Interviewer: How does a small protein grip a surface that offers an exposed strand edge, greasy helix faces and charged side chains all around them? That is the problem posed by this site on Rpo4, a subunit of archaeal RNA polymerase.

The target sequence is: MIGKKILDVKEVTLAEVKEILEMPSDIEMGFEQAKTLDYTKKMAKLSKEKSEELISELMSEIAKLNRAKAVKIADILPRKKEEIDQIFSKETYSLTEDEVNKIIEIVEKYRKA

The starting 66-residue minibinder is: QSIEYFDDKGRLRIVEKLELPNKIFFAFKAEKDEDGYTILVVQGYDKDKKPDEPEDSQFYIVKLEK

Backbone model:
Amino acid sequence: MIGKKILDVKEVTLAEVKEILEMPSDIEMGFEQAKTLDYTKKMAKLSKEKSEELISELMSEIAKLNRAKAVKIADILPRKKEEIDQIFSKETYSLTEDEVNKIIEIVEKYRKA
Amino acid sequence: QSIEYFDDKGRLRIVEKLELPNKIFFAFKAEKDEDGYTILVVQGYDKDKKPDEPEDSQFYIVKLEK
Repeated sequence: MIGKKILDVKEVTLAEVKEILEMPSDIEMGFEQAKTLDYTKKMAKLSKEKSEELISELMSEIAKLNRAKAVKIADILPRKKEEIDQIFSKETYSLTEDEVNKIIEIVEKYRKA
Repeated sequence: QSIEYFDDKGRLRIVEKLELPNKIFFAFKAEKDEDGYTILVVQGYDKDKKPDEPEDSQFYIVKLEK
């Protein structure tokens, strides 16, 4: 037994990273942690709870989405097809126009909150 | 790839091989959850070196055995 066993791995939003980094700690924050906290403060657009609601709705409505993509959508809140296409640019599949429109529609609900 | 973290006593610990889709990844924070499990915050990216800013990164929570 060389190292600690992994029980779970989950992709997480910038909002969740922000919450984790903002928790009180006995250990002084290192340079990388401080830099990442600054980034999440600038870029996280939704609360952790709203981000997870968005992720859940996206994955239930668009069958092609995995959690990694839903997390990216929740962090970026794309406004238009071009921004969505960039998120999927390295995939071997493409979204239909209906799927793109559904993503935009869902994202707009959460942006207005 | 293996990753390392410092436990609550400052000891360097090694995690079993972690497989992620990113080219490079590293843990930058370790914490204990409510049940006492260690949670690592891991940053992954697809470039050959760590970016100056966390842009284009994917973040993960990795839960370890007690």

Designer: Every structure and outcome here is a computed prediction, with no laboratory measurement behind it. The binder's fifth strand pairs with the target backbone at L7, D8, K10 and V12, while side chains from its sheet meet the target's helices. The best design so far is the reference, and each new design is made from it and compared with it.

Interviewer: Take L20F. Binder L20, in a loop, only grazes target V9.

Designer: This design is a poorer predicted binder. The ring rests against V9, but binder E16 loses a backbone hydrogen bond to target K4. The extra bulk may shift the neighbouring chain, though the contacts don't establish the cause.

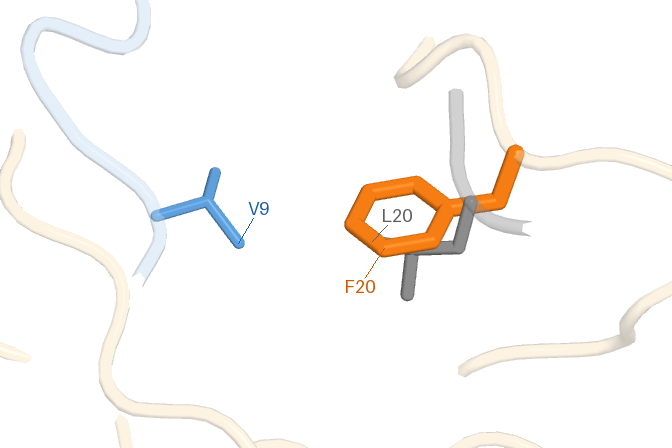
L20F beside target V9, with the old side chain gray, the new one orange and target residues blue. In every panel, a dashed line is a polar contact in that particular model; the text goes by what most predictions agree on, which may be fewer bonds.

Interviewer: What about F28L? Binder F28, on the third strand, contacts target L21, Q33 and T36, and its backbone hydrogen-bonds to Q33.

Designer: Predicted affinity is higher, and this becomes the reference. Leucine keeps those contacts and adds target E32. It may fit against the helices more easily than a rigid ring. The gain comes even though binder I14 and E16 lose their backbone bonds to target K4.

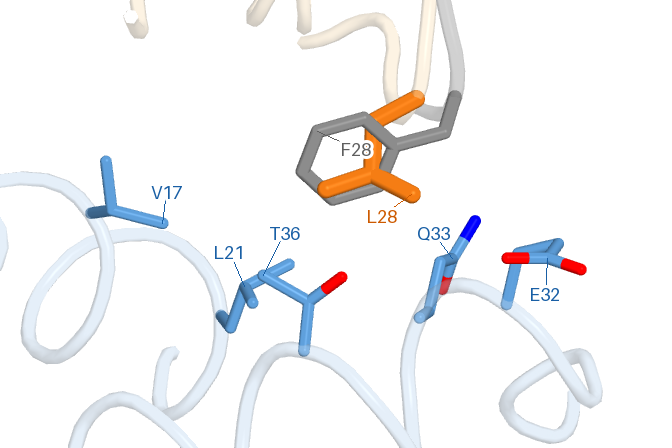
F28L with target V17, L21, E32, Q33 and T36.

Interviewer: And I61A? Binder I61 bonds to the backbone of target K10 and lies against V12 and I20.

Designer: The swap is predicted to be harmless, with no gain either, so the reference stays. Alanine gives up both side-chain contacts but keeps the backbone bond, which suggests that strand pairing matters more here than hydrophobic bulk.

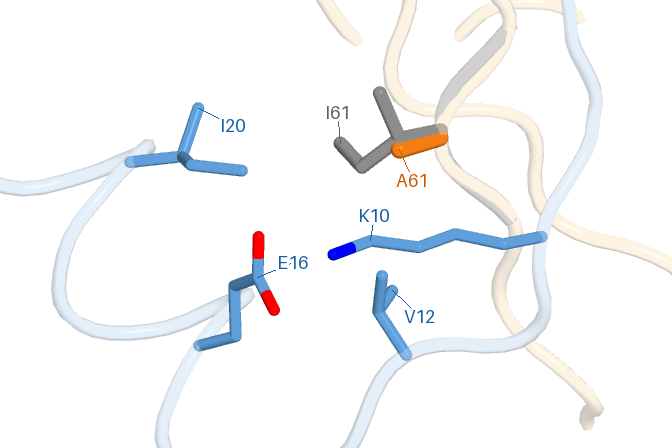
I61A with target K10, V12, E16 and I20.

Interviewer: How does F59Y fare? Binder F59 pairs with the backbone of target V12, and its ring meets L14, V17 and T36.

Designer: Predicted affinity is about the same, and we keep phenylalanine. Tyrosine makes the same contacts, so the site seems to have room for the hydroxyl without rewarding it.

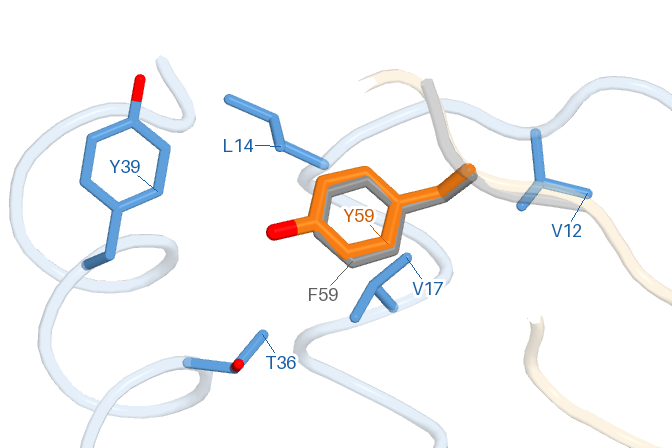
F59Y with target V12, L14, V17, T36 and Y39.

Interviewer: Consider V62A. Binder V62 sits against target I6 and V9.

Designer: It is predicted to be harmless, and the reference is unchanged. Alanine only brushes those residues, while binder I14 regains its backbone bond to target K4. The valine's contacts appear dispensable, at least when removed alone.

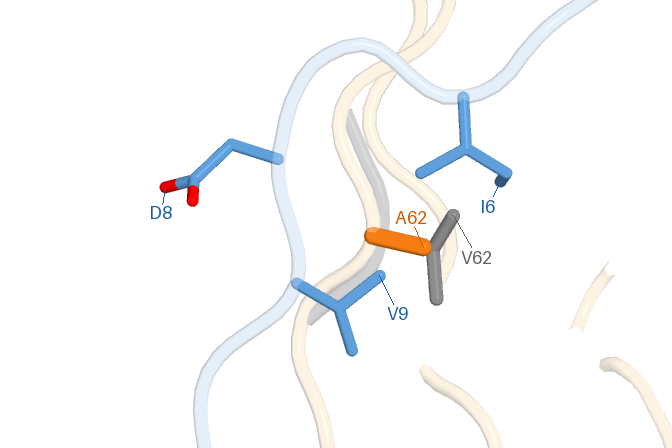
V62A with target I6, D8 and V9.

Interviewer: What of E53F? Binder E53 is a loop residue in faint contact with target Y39 and K42.

Designer: Predicted binding is essentially unchanged, so glutamate stays. The phenylalanine finds no lasting partner, and a hydrophobic group presumably offers little unless it is held against something.

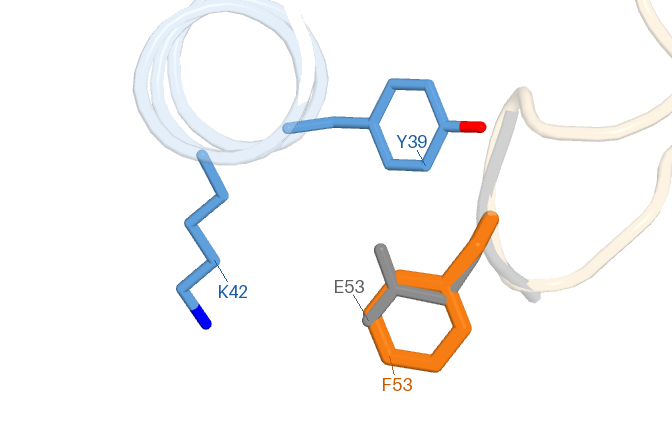
E53F near target Y39 and K42.

Interviewer: Now F59P, replacing the ring that meets target L14, V17 and T36.

Designer: That is predicted to impair binding. Proline touches V12 and V17 but misses L14 and T36, and binder L28 and K29 both lose target L21. A backbone bond to V12 persists, although proline has no amide hydrogen to donate. Its short reach probably leaves the space between the helices underfilled.

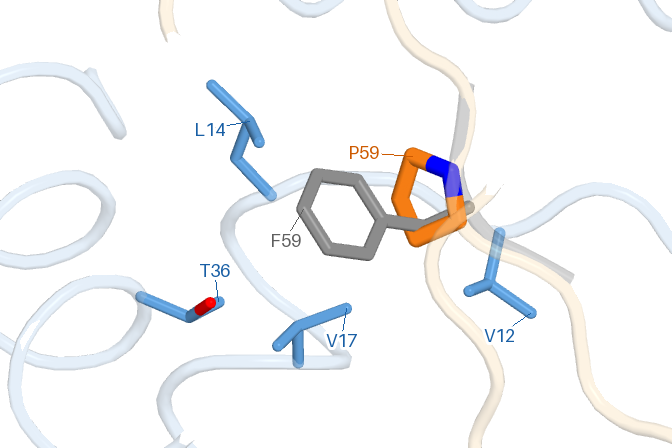
F59P with target V12, L14, V17 and T36.

Interviewer: Take E53G+E55F+K63L+L64Y. In the binder's loop, E53 skims target Y39 and K42, and E55 leans on Y39. On the fifth strand, K63 pairs with target L7 and D8, and L64 touches K4 and I6.

Designer: The result is a poorer predicted binder. Glycine still skims Y39, and F55 moves to target I76, Q86 and I87. L63 keeps the pairing, and Y64 adds target M1. However, binder L28 loses target L21 and E32, and binder V15 loses I6. The new contacts may come at the expense of existing ones, but no single swap can be blamed.

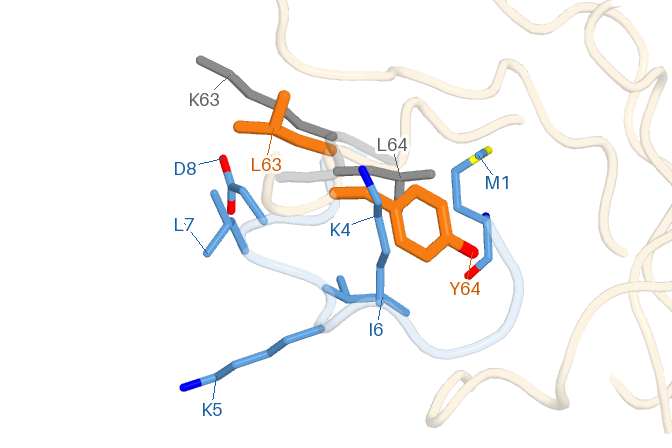
K63L+L64Y with target M1, K4, K5, I6, L7 and D8.

Interviewer: What does L28R do? Binder L28 contacts target L21, E32, Q33 and T36.

Designer: Predicted affinity holds about level, and leucine stays. Arginine keeps T36 and forms a salt bridge with E32, but lets go of L21 and Q33. The charge pair plausibly makes up for the lost contacts.

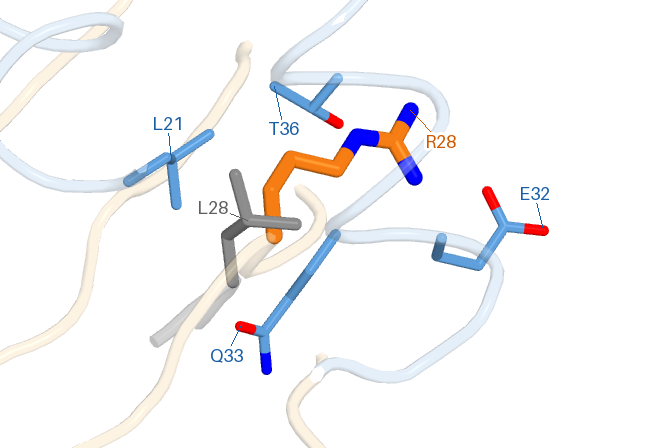
L28R with target L21, E32, Q33 and T36.

Interviewer: And F59L, where the ring spans target L14, V17 and T36?

Designer: This swap is predicted to be harmful. Leucine keeps the backbone bond to V12, but of those three it reaches only V17. Hydrophobicity alone seems insufficient here, and the breadth of an aromatic ring is probably what counts.

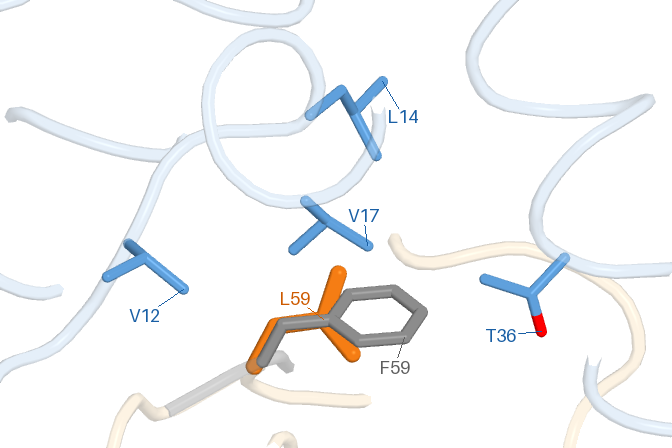
F59L with target V12, L14, V17 and T36.

Interviewer: Consider L28A+K29M+Q58F+I61L. Binder L28 has its helix contacts, K29 touches target L21 and Q33, Q58 lies loosely near E11 and K72, and I61 meets V12 and I20.

Designer: Predicted affinity is lower. A28 retains only its backbone bond to Q33, and M29 only its contact with L21. F58 settles against K72, while L61 preserves the isoleucine's contacts. Thinner coverage of the helices at 28 and 29 is a plausible cause, though these swaps aren't tested separately.

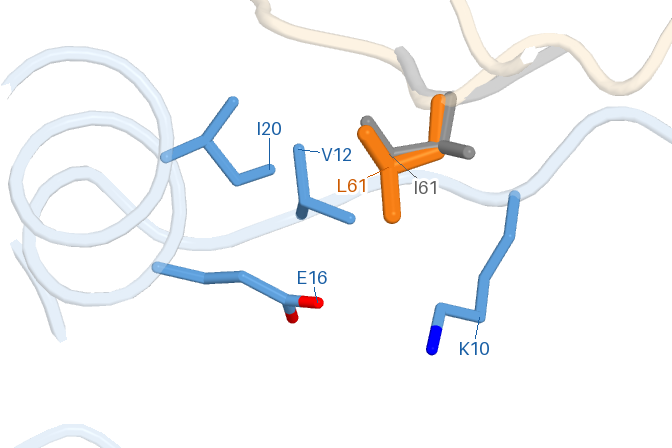
I61L with target K10, V12, E16 and I20.

Interviewer: What about D46K+P54V+F59V+K63Y? Binder D46 forms a salt bridge with target K90, P54 touches Y39, F59 spans L14, V17 and T36, and K63 pairs with L7 and D8.

Designer: Together they are predicted to impair binding. K46 puts a positive charge beside K90, V59 misses L14 and T36, and binder L28 loses most of its contacts. V54 adds target K35, and Y63 keeps the pairing. Charge repulsion and the missing ring could both contribute, and the latter fits the other small residues at 59.

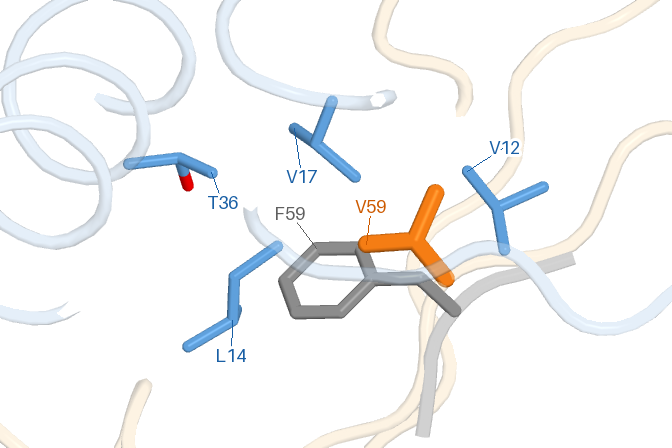
F59V with target V12, L14, V17 and T36.

Interviewer: Now L20I+F25L+E31Y+Y60F. Binder L20 grazes target V9, F25 has no regular partner, E31 just reaches I20, and Y60 lies across V9, K10 and E11.

Designer: This is a better predicted binder, and all four swaps enter the reference. Y31 lies against target I20 and M23, and F60 keeps the tyrosine's contacts. The new residues at 20 and 25 have no stable target contact. Binder I14 and E16 also recover their backbone bonds to target K4. An aromatic ring should suit that nonpolar patch better than glutamate, but the credit belongs to the group.

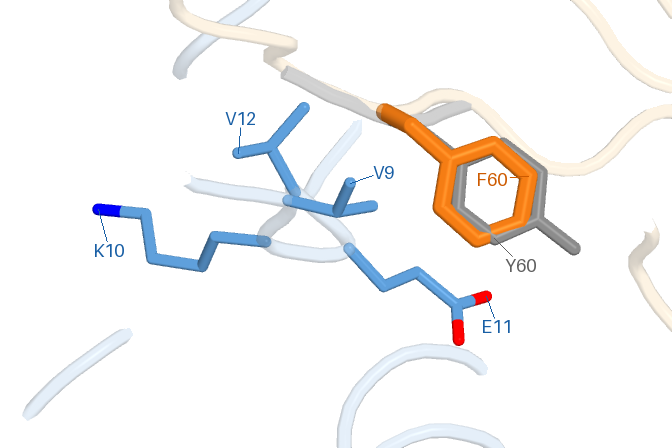
Y60F with target V9, K10, E11 and V12.

Interviewer: How about I14Q+E16R+L18I+I61N? Binder I14 and E16 bond to the backbone of target K4, with E16 also engaging K5 and I6. Binder L18 touches I6 and V9, and I61 meets V12 and I20.

Designer: Predicted affinity is much lower. Q14 and R16 lose the backbone bonds, and I18 loses V9. N61 keeps its strand pairing and hydrogen-bonds to the target's E16, but leaves I20. Arginine may be unwelcome near the target's K4 and K5. Since alanine at 61 also leaves I20 and is tolerated, that loss alone is an unlikely explanation.

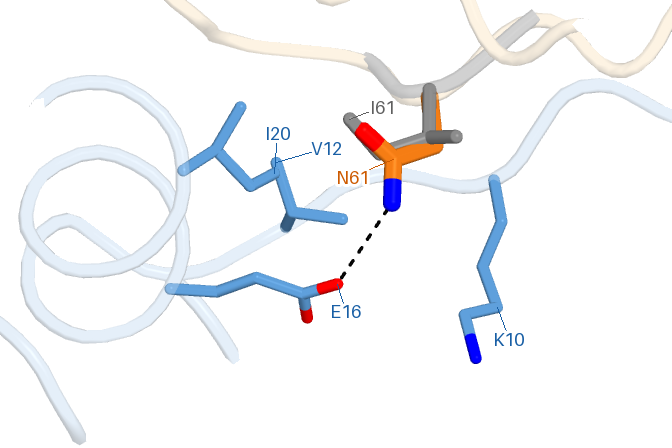
I61N with target K10, V12, E16 and I20.

Interviewer: Take Y5F+I14L+L28D+K66R. Binder Y5 brushes target K4, I14 and K66 bond to K4 through their backbones, and L28 contacts E32, Q33 and T36.

Designer: It is a far poorer predicted binder. The swaps at 5, 14 and 66 preserve their contacts. D28 hydrogen-bonds to Q33 and T36 but loses the leucine's close packing, and it brings a negative charge near target E32. That makes it the main suspect, especially as arginine is tolerated there, though it isn't tested alone.

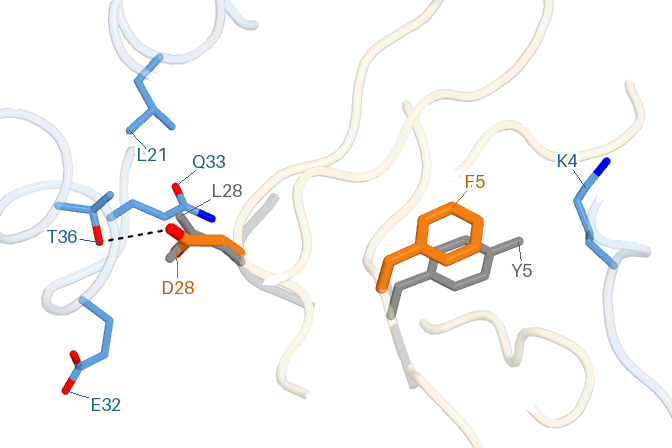
L28D+Y5F with target K4, L21, E32, Q33 and T36.

Interviewer: And P54L? Binder P54, in a loop, rests on target K35 and Y39.

Designer: The swap is predicted to be helpful and joins the reference. Leucine contacts only Y39, while neighbouring binder E55 trades its own Y39 contact for a backbone hydrogen bond to target K72. Removing proline's constraint may let the loop settle more comfortably.

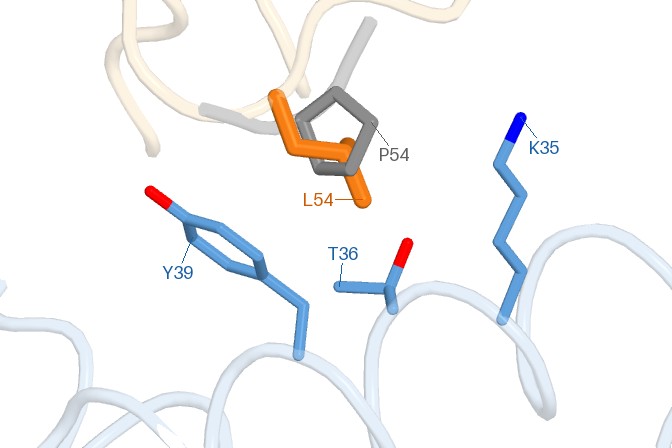
P54L with target K35, T36 and Y39.

Interviewer: Consider I14T+E16D+Y37N+Q58E. Binder I14 and E16 hold the target's K4 to I6 stretch, Y37 lies against L7, and Q58 hydrogen-bonds to E11.

Designer: These are predicted to impair binding severely. T14 and D16 lose their backbone bonds, N37 scarcely reaches L7, and E58 leaves E11, perhaps through charge repulsion. Binder E55 also loses its bond to target K72. Aspartate keeps the charge at 16, so charge alone doesn't seem to secure that stretch, but the individual costs can't be separated.

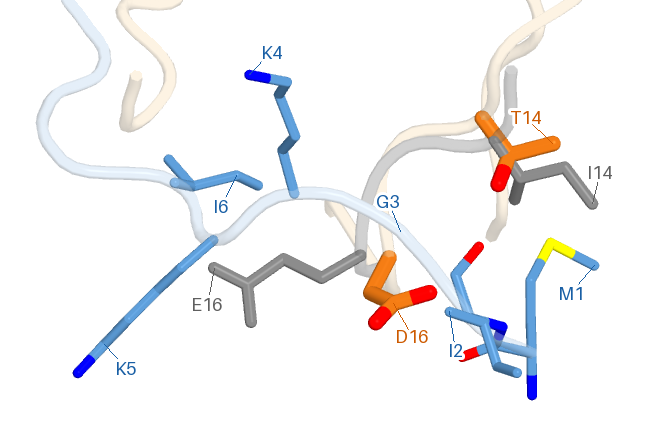
E16D+I14T with target M1, I2, G3, K4, K5 and I6.

Interviewer: Which design comes out best overall?

Designer: The one carrying L20I+F25L+F28L+E31Y+P54L+Y60F. It is a far better predicted binder than the start, and its interface is modelled with confidence.

Its sequence is: QSIEYFDDKGRLRIVEKLEIPNKILFALKAYKDEDGYTILVVQGYDKDKKPDELEDSQFFIVKLEK

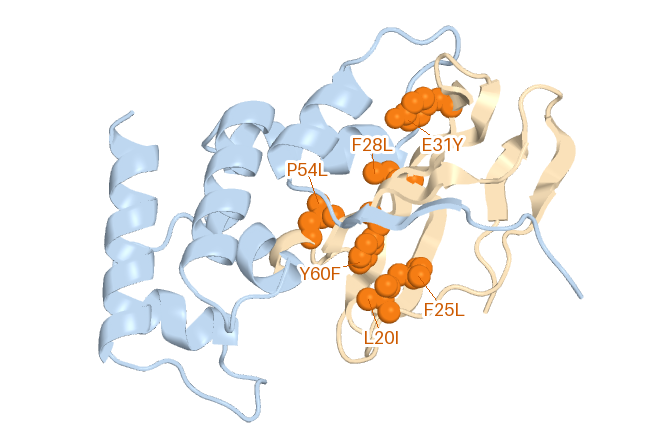
The final complex, with the target pale blue, the binder pale orange and side chains that differ from the start as orange spheres.

Interviewer: So what does this target want from a binder?

Designer: The predictions favor a strand that pairs with the target backbone through binder positions 59, 61 and 63, with the side chains at 61 and 62 each able to shrink. They favor phenylalanine or tyrosine at 59, reaching target L14, V17 and T36. At 28 they prefer leucine to phenylalanine and accept arginine, and at 54 they prefer leucine to proline.

Evidence from grouped swaps is less certain, but it supports tyrosine at 31 against target I20 and M23, and keeping binder I14, E16, Y37 and Q58 along the target's N-terminal stretch and strand. The predictions disfavor smaller, nonaromatic residues at 59 and phenylalanine at 20. More tentatively, they warn against alanine or aspartate at 28, and against placing like charges beside target E11, E32 or K90.